Sequence Variants of a Minibinder Against an ATP-Binding Protein

The target was an ATP-binding protein, with the sequence MIKPEEFRMPEGVRIIVAYPGVGKSKLTESSRAFIDLDRPDLKKDMAEYLRLINQSLAIPGTTVLLPSWQEMRDMLQSENLPYVLFWPSRDLKFDYNKRYVNRGSPKGLVDTLWWKWDEFHDSCEQDPTPYKVEMRQSQAYLSDYFL
The starting minibinder had the sequence SSAEAEKLRRDFREGLALLKEAFLDGDSAANLETYGEILASKFKNPELKKKSAQAFADLMASSGASREEKERAADEYSREMIALLEEDLRLRAQ

In silico complex, binder last:
Amino acid sequence: MIKPEEFRMPEGVRIIVAYPGVGKSKLTESSRAFIDLDRPDLKKDMAEYLRLINQSLAIPGTTVLLPSWQEMRDMLQSENLPYVLFWPSRDLKFDYNKRYVNRGSPKGLVDTLWWKWDEFHDSCEQDPTPYKVEMRQSQAYLSDYFL
Amino acid sequence: SSAEAEKLRRDFREGLALLKEAFLDGDSAANLETYGEILASKFKNPELKKKSAQAFADLMASSGASREEKERAADEYSREMIALLEEDLRLRAQ
Repeated sequence: MIKPEEFRMPEGVRIIVAYPGVGKSKLTESSRAFIDLDRPDLKKDMAEYLRLINQSLAIPGTTVLLPSWQEMRDMLQSENLPYVLFWPSRDLKFDYNKRYVNRGSPKGLVDTLWWKWDEFHDSCEQDPTPYKVEMRQSQAYLSDYFL
Repeated sequence: SSAEAEKLRRDFREGLALLKEAFLDGDSAANLETYGEILASKFKNPELKKKSAQAFADLMASSGASREEKERAADEYSREMIALLEEDLRLRAQ
């Protein structure tokens, strides 16, 4: 268990893969060092994602924020791009669903995140990255780890 | 499969619990509608899906009532939705 105030990015790692609702946009509002590539206009074009990731990493001192899709993580692994994976504890299903609904997330996304909650959590827990952060505090956001 | 049906029942009951909590806490009509639609999305039978929409409308008719009346309405909604789910599951098994 890693408390927010104890977290440090691993040496040489400048990519964060983050589960929906952890607060990627909130983090980028507070710091220009973070580049959020979780963008609807990219339409899961993985080649374009890879290009943008490499472009962003060419800027010294930046950290890239990405969606937690299995395809995204598979691509990062195949490209040998290390990343930290952030996801909420499995028992925060109610709290995170309230986040999605309150922010006005598309109904299809909320539906998927509800019915596939366990499947997505199994996927995160089984991810081969050695850099995992399970967010156990119902009120915590990603920005709390980067004060 | 039987394991899949049991998981659906469990997740469905959790969704009902979330909706009840939100309803009693006075959440917006738009949020409550989203919770109801998440539950309704699991009905395969169109007539049962229509009945679930009517059950939700009946629940929302109590939105301005006392907490005690809202709790009774939420419990009634939950019982009806569970009955609809069991009927839908029975029909799938044919």
All structures and binding outcomes reported here were computed from modelled complexes of target and binder; none was measured.

The first variant changed the starting design, which served as the first parent sequence, at four positions: p.Glu14Ser, p.Asn31Leu, p.Ile38Ala and p.Leu39Ser. In the parent, Glu14 on helix 1 formed a salt bridge with target Lys93 and packed against target Phe94 and Trp114. On helix 2, Asn31 packed on target Val101 and hydrogen-bonded to target Asn102, Ile38 lay against target Val110, Asp111, Trp114 and Trp115, and Leu39 covered target Trp115. Together the substitutions yielded a binder that, compared to the parent sequence, was predicted to grip the target far less firmly, and the parent was retained. The variant's complex did not settle into a reliable arrangement, so no new contacts can be given. Loss of nonpolar bulk at 38 and 39 may have contributed, but the four effects cannot be separated.

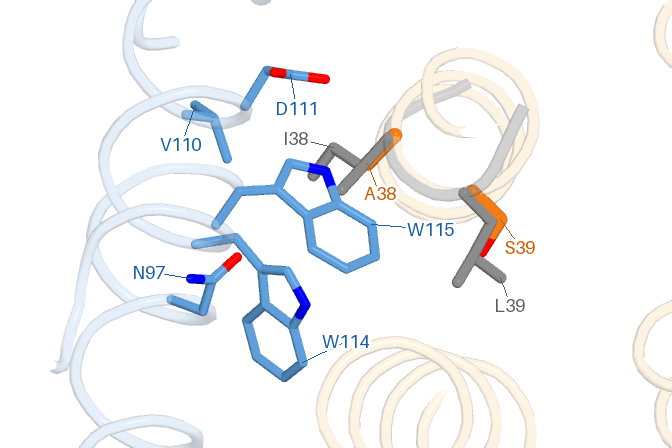
Close-up of p.Ile38Ala and p.Leu39Ser laid onto the earlier design's pose, with the old side chains in gray, the new ones in orange and target Asn97, Val110, Asp111, Trp114 and Trp115 in blue. The close-ups each come from a single predicted structure, whose polar contacts are dashed; some don't hold up in repeat predictions, and the text doesn't count them.

The next variant carried p.Leu16Ala. Leu16, on helix 1, had no steady contact with the target. Introducing this substitution into the binder raised its predicted affinity for the target, and Ala16 was carried forward in a new parent sequence. Ala16 likewise made no steady contact. Elsewhere, Arg10 gained a salt bridge with target Asp118, while Ile38 no longer packed on target Asp111. Because residue 16 did not touch the target in either design, the contacts do not directly explain the improvement.

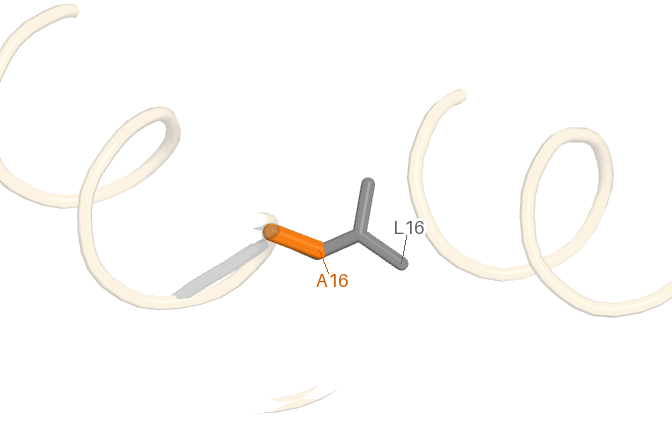
Close-up of p.Leu16Ala, where no target residue is close enough to be drawn.

The substitution p.Tyr35Phe was then tested on helix 2, where Tyr35 packed against target Val101. Introduced into the binder, it gave a predicted affinity that was severely compromised, and Tyr35 was kept. The model offered no dependable placement for Phe35. The change removed only a hydroxyl group, for which no hydrogen bond to the target had been seen, so the contacts leave the size of the loss unexplained.

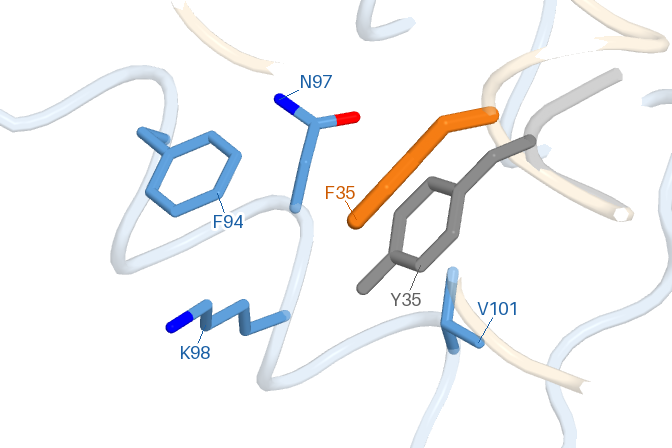
Close-up of p.Tyr35Phe near target Phe94, Asn97, Lys98 and Val101.

Four helix 1 substitutions were combined in the following variant: p.Asp11Thr, p.Glu14Met, p.Gly15Tyr and p.Glu21Ile. Asp11 had formed a salt bridge with target Lys93, a hydrogen bond from its backbone to target Trp114 and packing on target Trp115, although it also sat near the like-charged target Asp118. Glu14 paired with target Lys93 and packed on target Phe94 and Trp114, Gly15 made only slight contact with target Trp114, and Glu21 formed a salt bridge with target Lys98. The predicted binding call for the set against the target was a large loss, and the parent was retained. No trustworthy new contacts emerged. Removing three acidic side chains at once from the neighbourhood of two target lysines is a plausible cause, though no single substitution can be blamed.

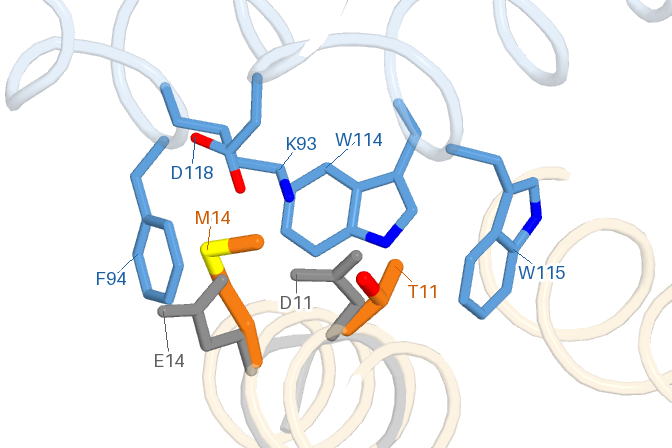
Close-up of p.Glu14Met and p.Asp11Thr laid onto the earlier design's pose, with target Lys93, Phe94, Trp114, Trp115 and Asp118.

Another variant combined p.Leu8Ser, p.Gly15Ile, p.Ser41Asp and p.Lys42Leu. Leu8 and Lys42 both packed on target Trp115, Gly15 lightly touched target Trp114, and Ser41 hydrogen-bonded to target Asp111 and Trp115. As far as binding the target went, the combination was predicted to be strongly detrimental, and none of its substitutions was adopted. The modelled interface was too uncertain to show replacement contacts. Asp41 may have introduced charge repulsion near target Asp111, but the contribution of each substitution remains unknown.

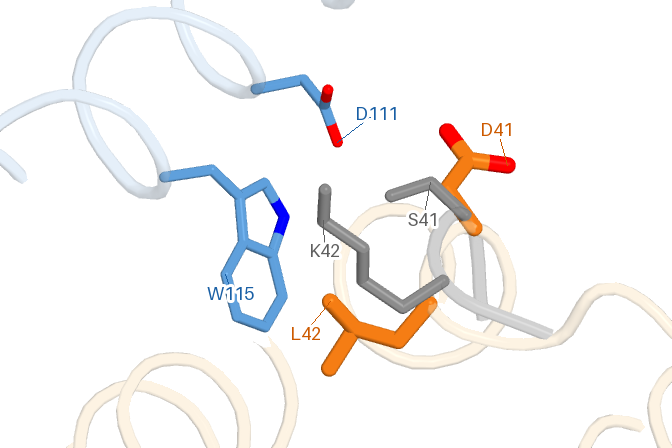
Close-up of p.Ser41Asp and p.Lys42Leu laid onto the earlier design's pose, with target Asp111 and Trp115.

The substitution p.Leu18Phe addressed the middle of helix 1, where Leu18 packed on target Phe94, Asn97, Lys98 and Trp114. What stood out about it was that it was predicted to strengthen the interaction with the target, and Phe18 entered the new parent sequence. Phe18 packed on target Phe94, Lys98 and Trp114, and Tyr35 came into contact with target Trp114. In exchange, the salt bridges from Arg10 to target Asp118 and from Asp11 to target Lys93 disappeared, as did the Asp11 backbone hydrogen bond to target Trp114. Aromatic packing against target Phe94 and Trp114 may have outweighed these losses.

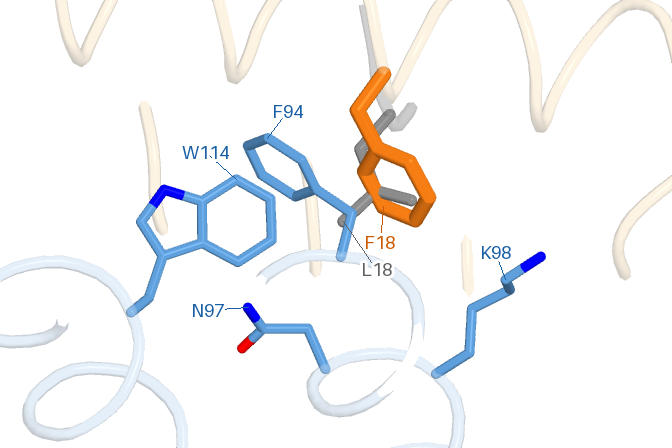
Close-up of p.Leu18Phe with target Phe94, Asn97, Lys98 and Trp114.

The variant p.Asp11Asn replaced a residue that, in this parent, packed on target Trp115 and lay close to the like-charged target Asp118. It yielded a binder that, compared to the parent sequence, was predicted to grip the target far less firmly, so Asp11 was retained. Asn11 kept the packing on target Trp115 and no longer carried the negative charge. Arg10 gained a salt bridge with target Asp118, whereas Lys7 lost its own to the same residue. These contacts do not account for so large a loss.

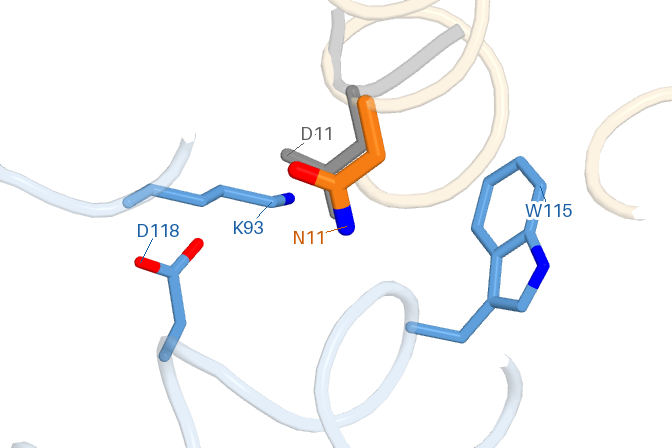
Close-up of p.Asp11Asn with target Lys93, Trp115 and Asp118.

A further combination comprised p.Phe12Leu, p.Glu14Arg, p.Phe18Ala and p.Asn31Asp. Phe12 packed on target Trp115, Glu14 on target Phe94, and Phe18 on target Phe94, Lys98 and Trp114, while Asn31 packed on target Val101 and hydrogen-bonded to target Asn102. Introducing the set into the binder sharply lowered its predicted affinity for the target, and the parent was unchanged. The computed pose was not reliable enough to assign new contacts. Replacing the large ring at position 18 with a methyl group may have left the aromatic part of the target poorly covered, although three other changes accompanied it.

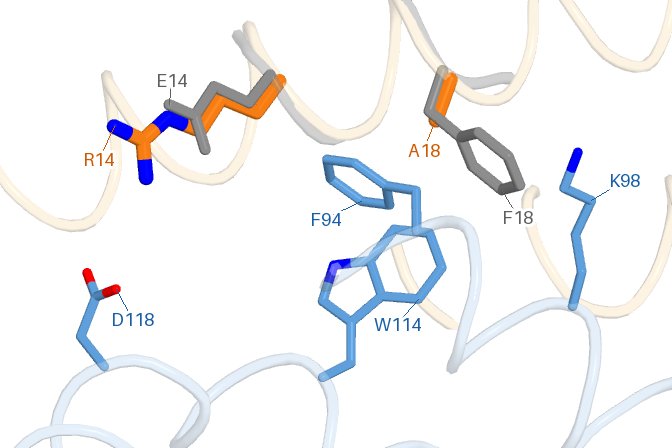
Close-up of p.Glu14Arg and p.Phe18Ala laid onto the earlier design's pose, with target Phe94, Lys98, Trp114 and Asp118.

The next set was p.Phe18Trp, p.Tyr35Val, p.Glu37Leu and p.Lys42Met. Phe18 made the contacts just described, Tyr35 packed on target Val101 and Trp114, Glu37 formed a salt bridge with target Lys107, and Lys42 packed on target Trp115. Introduced together into the binder, these substitutions gave a predicted affinity that was badly compromised, and the parent was kept. Their positions in the complex were modelled without confidence. Loss of the negative charge opposite target Lys107 may have contributed, but the set does not isolate it.

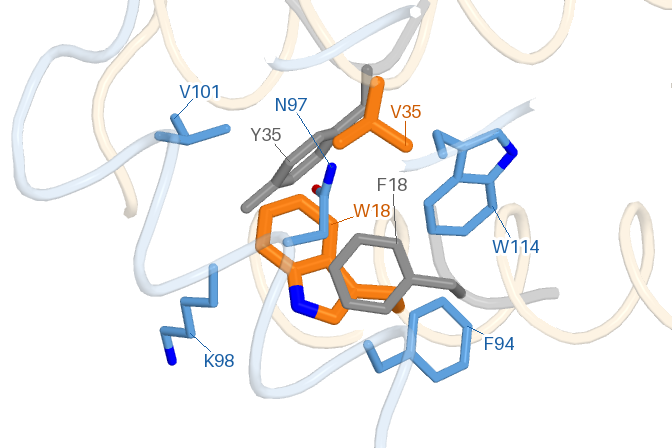
Close-up of p.Phe18Trp and p.Tyr35Val with target Phe94, Asn97, Lys98, Val101 and Trp114.

Position 42 was then examined alone with p.Lys42Tyr, replacing the helix 2 lysine that packed on target Trp115. The predicted binding call for this substitution against the target was a large loss, and Lys42 stayed in place. No dependable contact could be assigned to Tyr42. A bulky ring may be harder to accommodate here than the slender, flexible lysine chain.

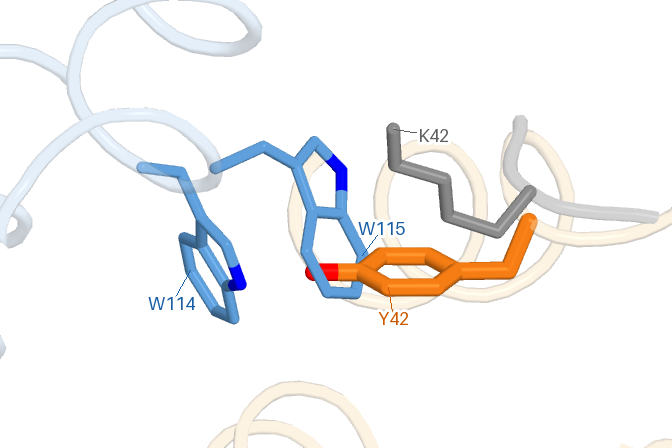
Close-up of p.Lys42Tyr laid onto the earlier design's pose, with target Trp114 and Trp115.

The following variant joined p.Asp11Asn, p.Ala22Leu, p.Asp27Glu and p.Tyr35Phe. Asp11 packed on target Trp115 near target Asp118, and Tyr35 packed on target Val101 and Trp114; Ala22 on helix 1 and Asp27 in the loop had no steady target contact. As far as binding the target went, the combination was predicted to be beneficial, and all four substitutions entered the new parent sequence. Asn11 hydrogen-bonded to target Lys93, its backbone hydrogen-bonded to target Trp114, and it still packed on target Trp115. Leu22 made marginal contact with target Lys98 and Val101, Glu27 packed on target Val101, and Phe35 packed on target Val110 and Trp114.

Around them, Arg10 gained a salt bridge with target Asp118, Glu14 packed on target Trp114 and Ala17 on target Phe94. Lys7 lost its salt bridge with target Asp118, Asn31 its hydrogen bond to target Asn102, and Ile38 its packing on target Trp114. Since p.Asp11Asn alone had been predicted to be harmful in the same parent, its value probably depended on its companions. Which of them mattered is unresolved.

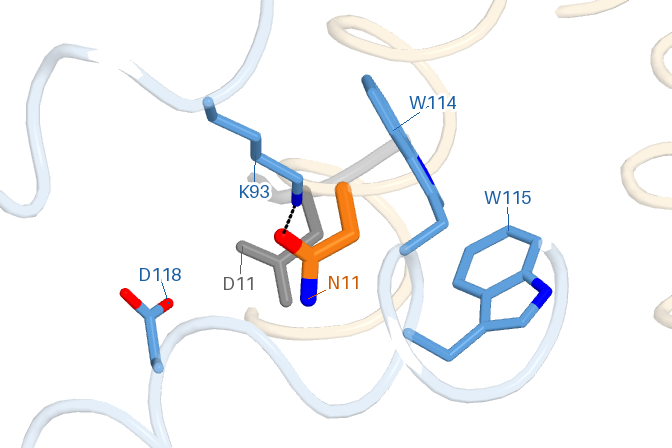
Close-up of p.Asp11Asn with target Lys93, Trp114, Trp115 and Asp118.

A variant of this parent carried p.Glu14Asp, p.Phe18Tyr, p.Glu27Ser and p.Leu39Met. Glu14 formed a salt bridge with target Lys93 and packed on target Trp114; Phe18 packed on target Phe94, Asn97, Lys98, Val101 and Trp114; Glu27 packed on target Val101; and Leu39 packed on target Trp115. The notable point about the set was that it was predicted to weaken the interaction with the target greatly, and the parent was retained. Asp14 and Met39 preserved the listed contacts. Tyr18 lost target Val101 but gained hydrogen bonds to target Asn97 and the backbone of target Lys98, while Ser27 had no steady contact.

Elsewhere, the Asn11 side chain gained a hydrogen bond to the backbone of target Trp115, but its own backbone lost the one to target Trp114. Asp25 lost its salt bridge with target Lys98, and Phe35 its packing on target Val110. These scattered losses may have contributed, but they do not clearly explain the size of the effect.

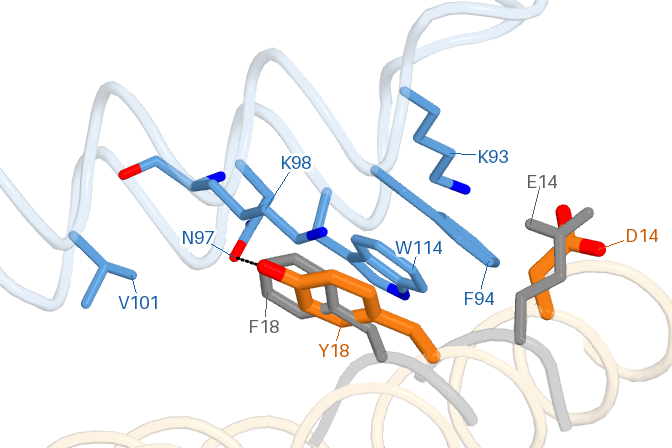
Close-up of p.Phe18Tyr and p.Glu14Asp with target Lys93, Phe94, Asn97, Lys98, Val101 and Trp114.

The substitution p.Thr34Asp replaced a helix 2 residue that packed on target Lys107. It yielded a binder that, compared to the parent sequence, was predicted to grip the target about as firmly, and Thr34 was retained. Asp34 also packed on target Lys107. The opposite charges should be compatible, but no salt bridge was seen, which may be why nothing was gained.

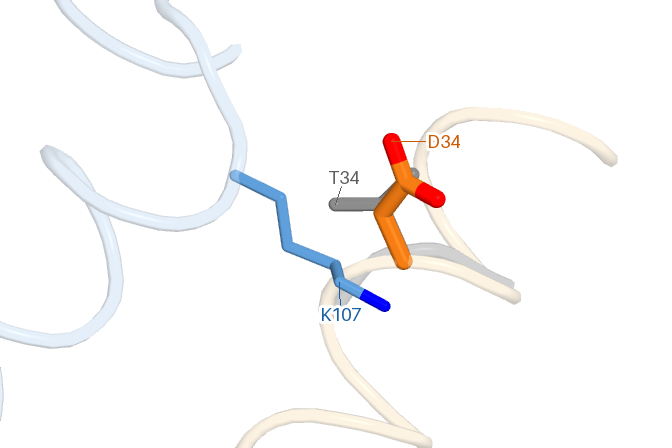
Close-up of p.Thr34Asp with target Lys107.

Position 14 was tested alone with p.Glu14Ser, which removed the side chain that paired with target Lys93 and packed on target Trp114. Introducing it into the binder kept its predicted affinity for the target about the same; the parent was not changed. Ser14 packed on target Phe94 instead. The salt bridge from residue 14 therefore appeared dispensable in this sequence.

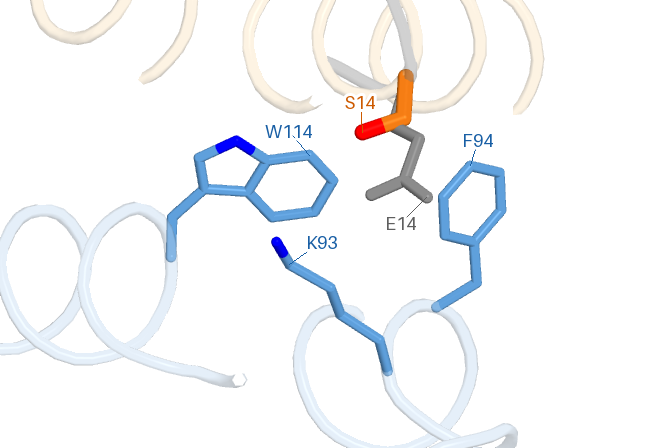
Close-up of p.Glu14Ser with target Lys93, Phe94 and Trp114.

The variant p.Ile38Tyr altered a central helix 2 residue that packed on target Lys107, Val110, Asp111 and Trp115. Introduced into the binder, it gave a predicted affinity that was severely compromised, and Ile38 was retained. Tyr38 had no reliably modelled contacts. Its larger, more polar side chain may not suit the space filled by isoleucine.

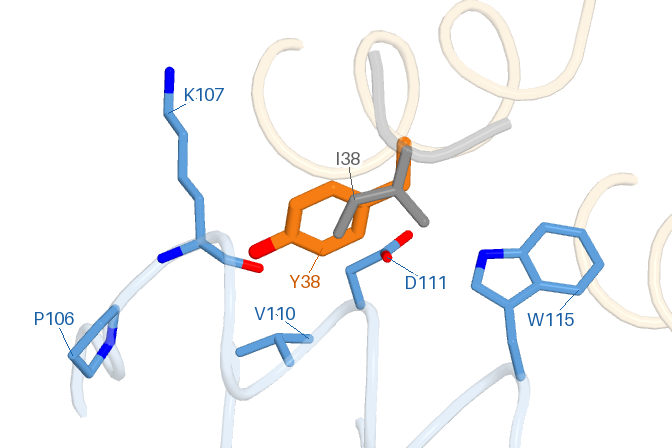
Close-up of p.Ile38Tyr with target Pro106, Lys107, Val110, Asp111 and Trp115.

Another combination comprised p.Glu14Arg, p.Phe18Ala, p.Ser28Gly and p.Phe35Tyr. Glu14 paired with target Lys93 and packed on target Trp114, Phe18 spanned target Phe94, Asn97, Lys98, Val101 and Trp114, and Phe35 packed on target Val110 and Trp114. Ser28, in the loop, had no steady contact. The predicted binding call for the set against the target was a large loss, and the parent was kept. The complex gave no secure view of the new side chains. Arg14 may have been repelled by target Lys93, but its effect was not separated from the others.

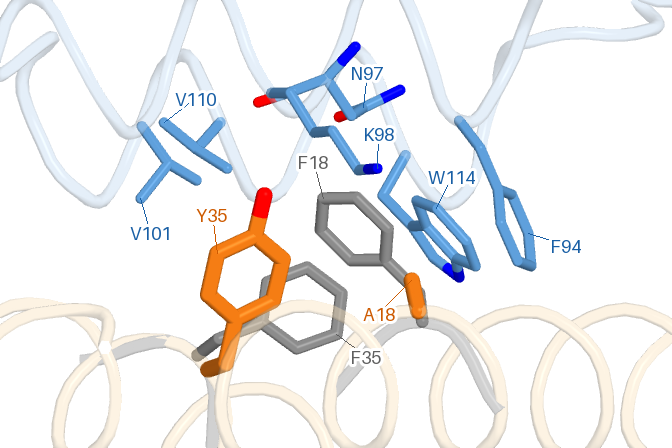
Close-up of p.Phe18Ala and p.Phe35Tyr laid onto the earlier design's pose, with target Phe94, Asn97, Lys98, Val101, Val110 and Trp114.

The substitution p.Leu8Phe was made on helix 1, where Leu8 packed on target Trp115. As far as binding the target went, it was predicted to be nearly neutral, and Leu8 was retained. Phe8 still packed on target Trp115. Glu27 gained a hydrogen bond to target Asn102 and Lys42 a salt bridge with target Asp111, whereas Ile38 and Leu39 lost their packing on target Trp115. These gains and losses may have offset one another.

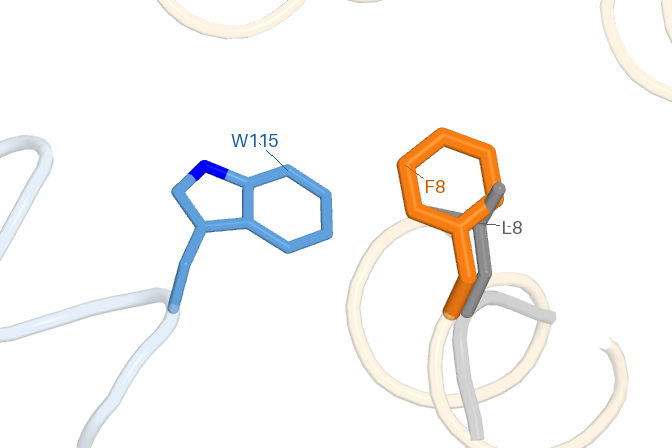
Close-up of p.Leu8Phe with target Trp115.

With p.Glu21Trp, a helix 1 residue that packed on target Phe94 and formed a salt bridge with target Lys98 was replaced. The substitution was predicted to leave the interaction with the target essentially alone, and Glu21 was kept. Trp21 packed on both target residues, and Leu22 also came to pack on target Lys98. This added packing may have compensated for the lost salt bridge.

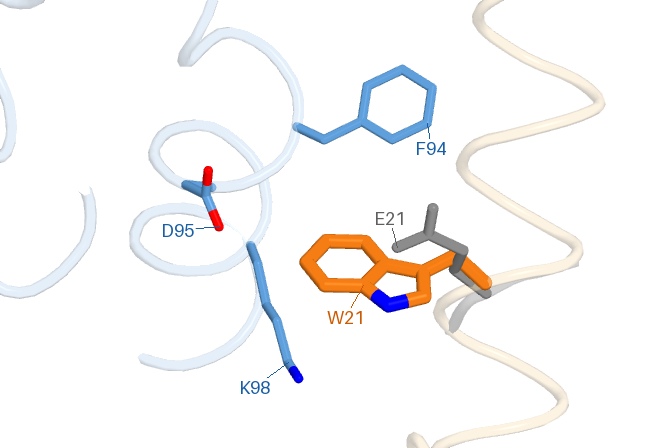
Close-up of p.Glu21Trp with target Phe94, Asp95 and Lys98.

The best design overall was therefore the parent carrying p.Asp11Asn, p.Leu16Ala, p.Leu18Phe, p.Ala22Leu, p.Asp27Glu and p.Tyr35Phe, predicted to bind far better than the starting design. Its sequence was SSAEAEKLRRNFREGAAFLKELFLDGESAANLETFGEILASKFKNPELKKKSAQAFADLMASSGASREEKERAADEYSREMIALLEEDLRLRAQ

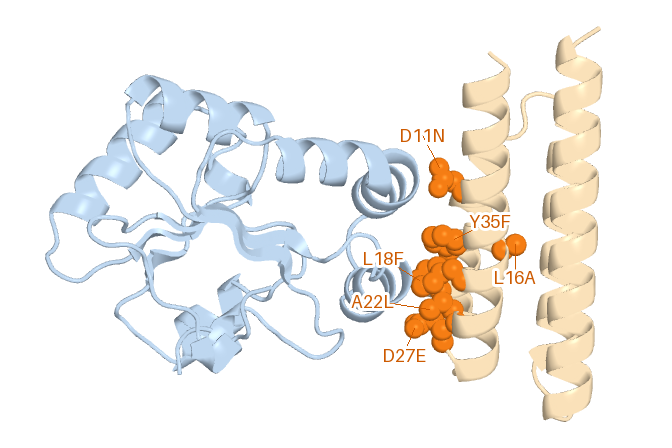
The whole final complex, with the target in pale blue, the binder in pale orange and the side chains that differ from the start shown as orange spheres.

Taken together, the predictions favored a binder that covers target Phe94, Trp114 and Trp115 with nonpolar side chains from two helices. Phe18 was the clearest improvement at the centre of this surface; alanine, tryptophan and tyrosine there appeared only in combinations that fared badly. Ile38 was best left alone, since tyrosine was harmful by itself. Position 8 accepted either leucine or phenylalanine against target Trp115, and Phe12 and Leu39 packed on the same residue, though their replacements were never tested singly. Lys42 also belonged beside target Trp115, where tyrosine alone was strongly disfavored.

Around this core, the predictions favored polar and charged residues that match the target's own charges: Arg10 near target Asp118, Asn11 near target Lys93, Asp25 near target Lys98 and Glu37 near target Lys107. Not every such contact was essential. Serine was tolerated at position 14, tryptophan at 21 and aspartate at 34. Arginine at 14, which places positive charge near target Lys93, is best avoided, although it was tested only within failing sets. Residue 16, away from the target, favored alanine over leucine.

Context mattered as well. Asn11 was predicted to be harmful alone yet was part of a successful set, and Phe35 failed in an earlier parent before succeeding in that same set. The predictions therefore favored keeping Asn11, Leu22, Glu27 and Phe35 together, and retesting any of them singly before assigning it credit.